Minibinder design against a Pezizales stress-response A/B barrel domain-containing protein

Target sequence: MPITHLVTFRLPPPTPAPSSLDSPSPTPAELLCSDFAALQHRCVRPDGTPYILNIRGGRNCSIEGLEQRGYTHTFVVEFASTEDRDYYVNEDPAHREFVGELVRAVVGGVDGVLVVDFEEGVY

Starting binder: NPLPPSPAELLRVQAALTEQAKAEGYGLVDGEYDPERLRPVVNRRFDEFLADYERWRKEQAAAQ

Predicted complex (target, then binder):
């Protein structure tokens, strides 16, 4: 059964780069998000086969005022099966490298990340 | 073989390193801690933790 893996996290507010010579450079948040999206292609089984169906995400742009913990970004990862999700979480070295990057970036440690997995239609 | 740390374990390590850096006086500005002054110290120690942990895992695998 397909698994939806939802990752919501808190990044610090952007700090303007003190640069007189730089062209537009990606912010640390944009780099992290680009690296997250790249996992769709970098995450492979040992035989080199990609297994992530889709990754999408972005900056929180909700308007209702119902997010009150300061989470700034959400990503959605789609897997075809629990086995693929389990490999991603437990074994995949590209995912492991990215987790280190995410941990270095988030504010508040464990409180700065919210993970929810669900199977479509299972209530 | 020893498992790599889970994401939750890594977040707990980062939180502990943050509290340690605060206790050592890093990031204090006018009686308040500035997260951006703390971040370089915490991240350096987090990277050291990861390197030490990976070396330990390789040593366990080689000891088999």
């Amino acid at each position: 059964m397909p698994i939806t893996h939802l990752v919501t996290f808190r990044l610090p507010p952007p700090t303007p780069a003190p640069s007189s010579l730089d062209s537009p450079s990606p912010t640390p948040a944009e780099l992290l998000c680009s690296d997250f999206a790249a996992l769709q292609h970098r995450c492979v089984r040992p035989d080199g086969t990609p297994y992530i169906l889709n990754i999408r995400g972005g900056r929180n742009c909700s308007i209702e005022g119902l997010e009150q913990r300061g989470y700034t970004h959400t990503f959605v990862v789609e897997f075809a099966s629990t086995e693929d999700r389990d490999y991603y979480v437990n074994e995949d070295p590209a995912h492991r490298e990215f987790v280190g990057e995410l941990v270095r970036a988030v504010v508040g440690g464990v409180d700065g990340v919210l993970v929810v997995d669900f199977e479509e239609g299972v209530y | 073989n020893p498992l790599p740390p889970s994401p939750a374990e890594l977040l707990r390590v980062q939180a502990a390193l943050t509290e340690q850096a605060k206790a050592e006086g890093y990031g204090l500005v006018d009686g308040e801690y500035d997260p951006e002054r703390l971040r370089p110290v915490v991240n350096r120690r987090f990277d050291e933790f990861l390197a030490d942990y990976e070396r330990w895992r390789k040593e366990q695998a080689a000891a088999q």

All structures and binding changes described here were predicted computationally, not observed in experiments.

Variant 1. Tryptophan in place of the binder's Leu11, isoleucine in place of Arg39 and aspartate in place of Phe46 together impaired predicted binding. Neither this variant nor the starting binder had a reliable pose, so contacts could not explain the loss. The starting binder remained the template.

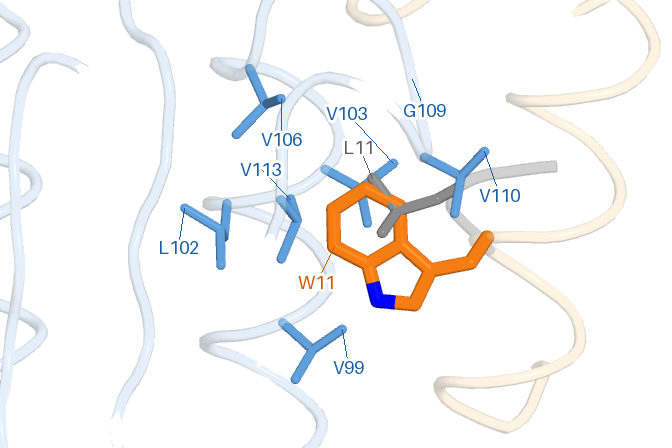
Tryptophan in place of Leu11 near target Val99, Val103 and Val110, with the old side chain gray, the new one orange and target residues blue. Throughout, dashed lines are the polar contacts of just the one model drawn; the text goes by what most predictions agree on, which may be fewer bonds.

Variant 2. The predicted outcome of phenylalanine in place of Gln14, in the binder's first helix, was a large improvement. A credible pose emerged, with the ring against the target's Val103, Val106, Gly109 and Val110. This valine-rich patch probably suited a hydrophobic ring better than a polar amide. The variant became the template.

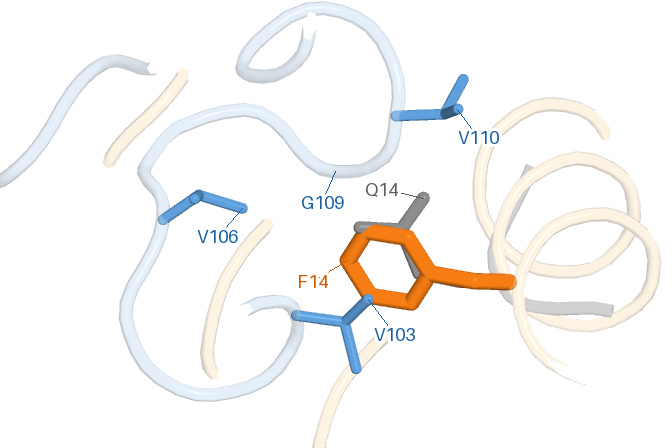
Phenylalanine in place of Gln14 beside target Val103, Val106, Gly109 and Val110, with the old binder overlaid on the new pose.

Variant 3. With glutamine in place of Pro7, the binder was predicted to fall far short of the template. Proline, at the start of the first helix, had nestled against the target's Val89, Asn90, Glu91, His95 and Arg96. Glutamine left no reliable pose, suggesting that the site needed the compact, rigid ring.

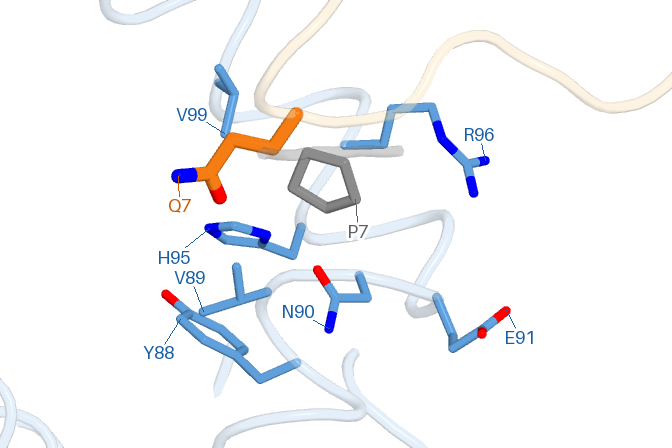
Glutamine in place of Pro7 near target Val89, Asn90, His95 and Arg96.

Variant 4. Glycine in place of Leu3 improved predicted binding and was carried forward. Neither residue made lasting target contact from the binder's opening loop, and binder Pro7 lost its contact with target Glu91. The contacts did not explain the gain.

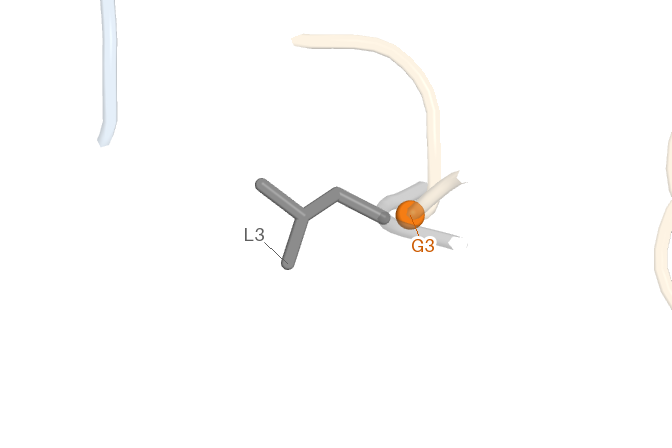
Glycine in place of Leu3, with no target residue near enough to show.

Variant 5. The combined outcome of arginine in place of Pro5, arginine in place of Glu36 and phenylalanine in place of Leu50 was a large predicted loss. Pro5 had grazed target Arg96, while in the second helix Glu36 had rested on target Val107 and Leu50 had brushed target Arg104. The pose became uncertain, and no single mutation could be blamed.

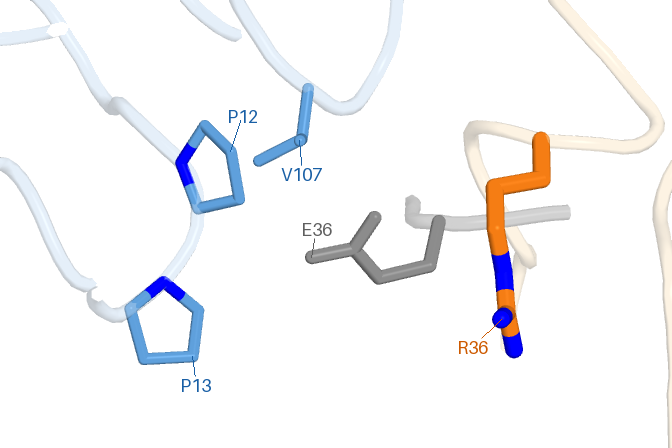
Arginine in place of Glu36 near target Pro12, Pro13 and Val107, with the variant overlaid on the earlier pose.

Variant 6. Given glutamate in place of Pro7, the binder did far worse than the template in the prediction. Proline's packing against target Val89, Asn90, His95 and Arg96 gave way to an unreliable pose. A negative charge near Arg96 was no substitute, and, as with glutamine, a long polar chain probably fitted poorly.

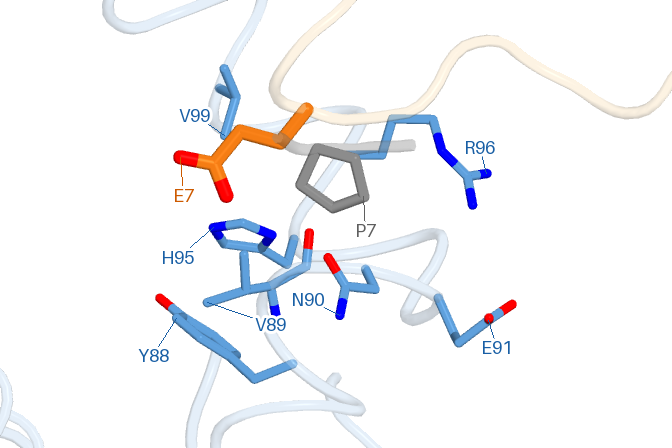
Glutamate in place of Pro7 near target Val89, Asn90, His95 and Arg96.

Variant 7. Isoleucine in place of Pro4 weakened predicted binding. Both residues lay against target Arg96, but the distant binder Phe46 lost contact with target Arg104. Proline's stiffness in the opening loop may have helped seat the whole binder.

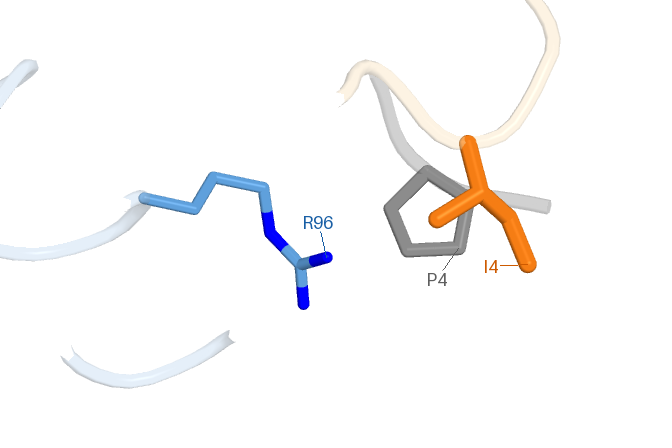
Isoleucine in place of Pro4 beside target Arg96.

Variant 8. For phenylalanine in place of Leu38, leucine in place of Phe46 and tyrosine in place of Asp47, the predicted result was a large loss. In the second helix, Leu38 had covered target Gly108, Phe46 had lain against target Val103 and Arg104, and Asp47 had formed a salt bridge with that arginine. No dependable pose remained. Losing the ring and the charge pair could both have contributed.

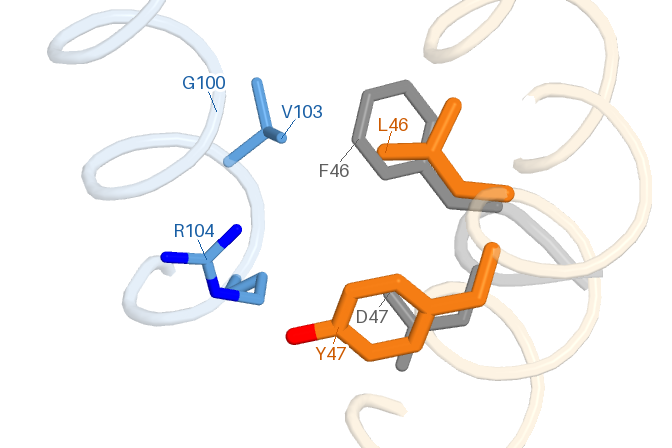
Leucine in place of Phe46 and tyrosine in place of Asp47 near target Gly100, Val103 and Arg104.

Variant 9. With only phenylalanine in place of Leu38, the binder was predicted to underperform the template. The ring still met target Gly108, but binder Pro35 traded its backbone hydrogen bond to that glycine for simple packing, and binder Arg39 lost contact with target Val107. The extra bulk probably nudged the helix off this target loop. The pose survived, so this mutation alone did not account for variant 8.

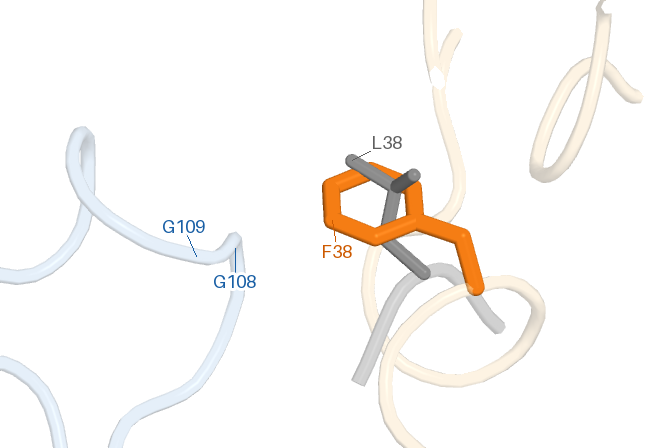
Phenylalanine in place of Leu38 beside target Gly108 and Gly109.

Variant 10. Tyrosine in place of Phe14, valine in place of Thr18 and aspartate in place of Asn43 greatly impaired predicted binding. Phe14 had occupied the target's valine patch, while Thr18 and Asn43 had hydrogen-bonded to the backbones of target Val110 and Arg104, respectively. The variant had no reliable pose. A hydroxyl added to a hydrophobic patch and the removal of hydrogen-bond donors were plausible but unseparated causes.

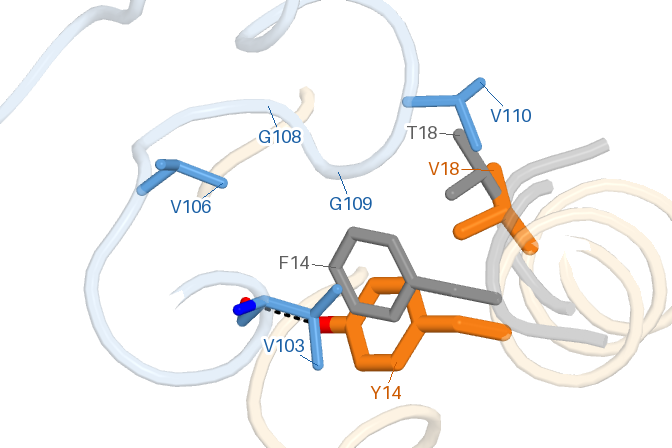
Tyrosine in place of Phe14 and valine in place of Thr18 near target Val103, Val106, Gly109 and Val110.

Variant 11. The outcome of phenylalanine in place of Glu36 was a large drop in predicted binding. Glutamate had leaned on target Val107, whereas the binder now sat in a different pose, with the ring making no steady target contact. A neighbouring valine was apparently not enough to make this a hydrophobic site.

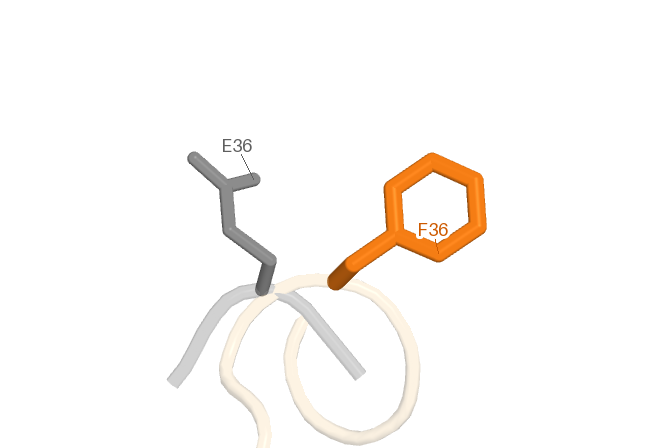
Phenylalanine in place of Glu36, with the old binder overlaid on the new pose and no target residue near enough to show.

Variant 12. With alanine in place of Ser6, aspartate in place of Glu36 and tyrosine in place of Phe46, the binder was predicted to lag far behind the template. Ala6 kept contact with target Asn90, and Tyr46 with target Val103 and Arg104, while the shorter Asp36 hardly reached target Val107. Binder Pro7 regained target Glu91. These small shifts did not explain so large a loss.

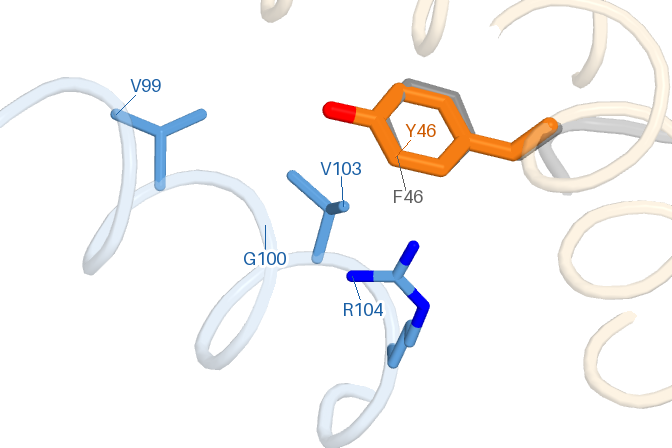
Tyrosine in place of Phe46 near target Val99, Gly100, Val103 and Arg104.

Variant 13. Leucine in place of Ala8, phenylalanine in place of Leu11 and alanine in place of Arg39 left predicted binding about the same, and the template stood. In the first helix, Leu8 kept the backbone hydrogen bond to target Val89 and added packing there, while Phe11 reached beyond target Val99 to Val103 and Val113. Ala39 gave up arginine's hydrogen bond to the target Arg104 backbone and its packing on Ala105 and Val107. Gains and losses may have cancelled.

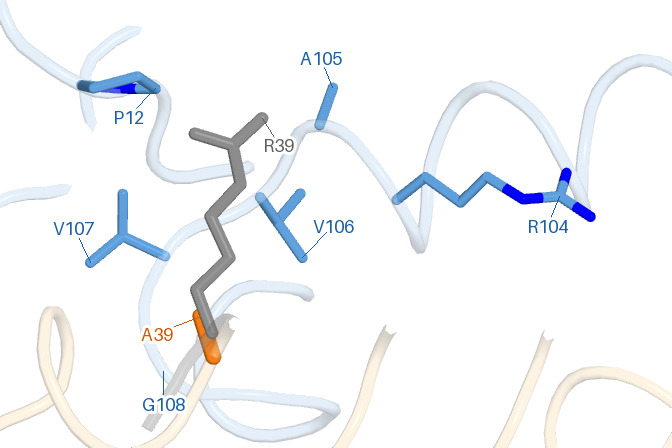
Alanine in place of Arg39 near target Arg104, Ala105, Val106, Val107 and Gly108.

Variant 14. The predicted outcome of glutamate in place of Arg39 was a loss. Glutamate only skimmed target residues Arg104 to Gly108, and could not donate arginine's hydrogen bond to the backbone. Binder Pro35 lost its bond to target Gly108, and binder Glu36 and Asn43 lost packing on target Val107 and Arg104, respectively. A negative charge facing backbone carbonyls may have loosened the second helix.

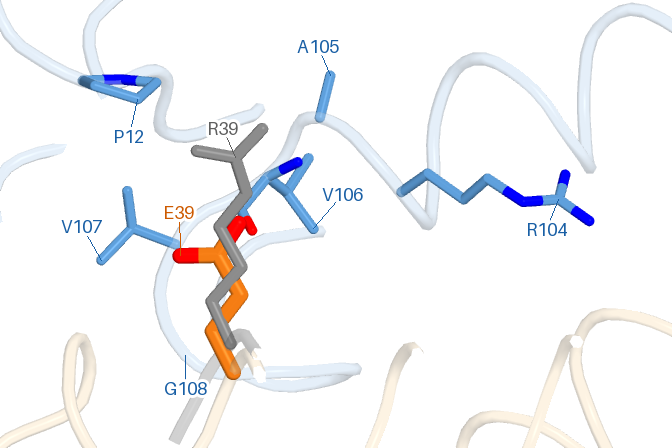
Glutamate in place of Arg39 near target Arg104, Ala105, Val106, Val107 and Gly108.

Variant 15. Carrying methionine in place of Leu50, the binder underperformed the template in the prediction. Leucine had just reached target Arg104, whereas methionine made no lasting contact. So slight a contact gave little explanation for the loss.

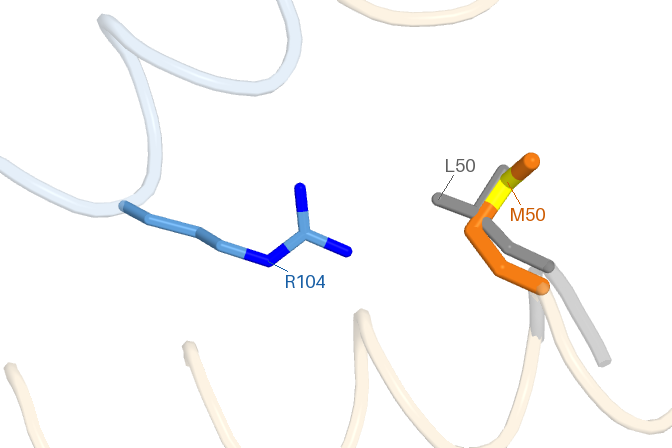
Methionine in place of Leu50 near target Arg104.

Variant 16. Leucine in place of Pro5, serine in place of Ala8 and glutamate in place of Tyr26 improved predicted binding, and all were kept. Ser8 retained the backbone bond to target Val89 and added hydrogen bonds to that backbone and to target Asn90. Leu5, like proline, only grazed target Arg96, and loop position 26 still had no steady target contact. Binder Pro7 regained target Glu91, and target Val106 exchanged contact with binder Phe14 for contact with Arg39. Serine's hydroxyl offered a plausible explanation, but it was not tested alone.

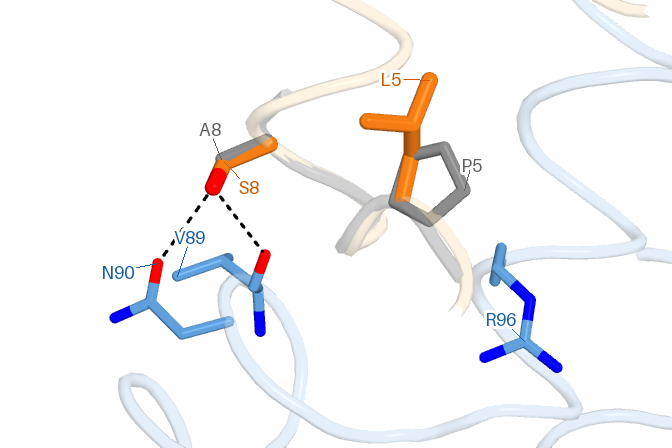
Serine in place of Ala8 and leucine in place of Pro5 near target Val89, Asn90 and Arg96.

Variant 16 was the best design overall, carrying Gly3, Leu5, Ser8, Phe14 and Glu26. It had a confidently modelled interface and far better predicted binding than the starting binder.

Final binder: NPGPLSPSELLRVFAALTEQAKAEGEGLVDGEYDPERLRPVVNRRFDEFLADYERWRKEQAAAQ

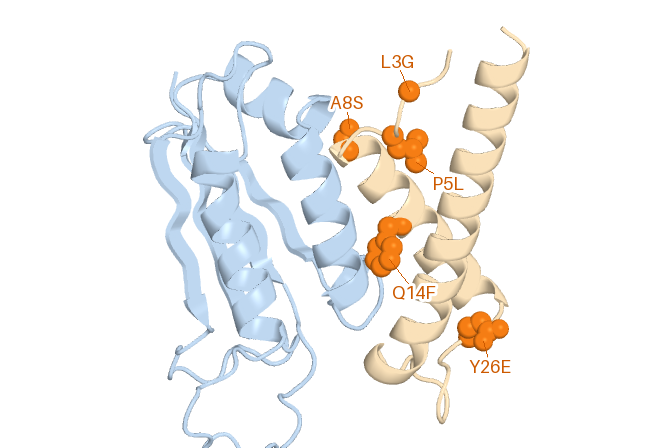
The final complex, with the target pale blue, the binder pale orange and side chains that differ from the start as orange spheres.

The predictions favored a hydrophobic centre bordered by hydrogen bonds to the target's backbone. In the binder's first helix, this meant phenylalanine at 14 against target Val103 and Val110, hydrophobic residues at 10 and 11 against Val99, and proline at 7 against Val89, His95 and Arg96. The hydroxyls of binder Ser8 and Thr18 suited the backbone at target Val89 and Val110, and binder Lys22 paired with target Asp111.

In the second helix, the favored design had Pro35 and Leu38 against target Gly108. Binder Arg39 and Asn43 bonded to the backbone of target Arg104, while Phe46 packed against that arginine and Asp47 balanced its charge. The roles of positions 8, 11, 18, 43, 46 and 47 were never tested singly, and those of 10, 22 and 35 rested on modelled contacts alone.

The predictions argued against long polar side chains at binder position 7, phenylalanine at 36 or 38, glutamate at 39, isoleucine at 4 and methionine at 50.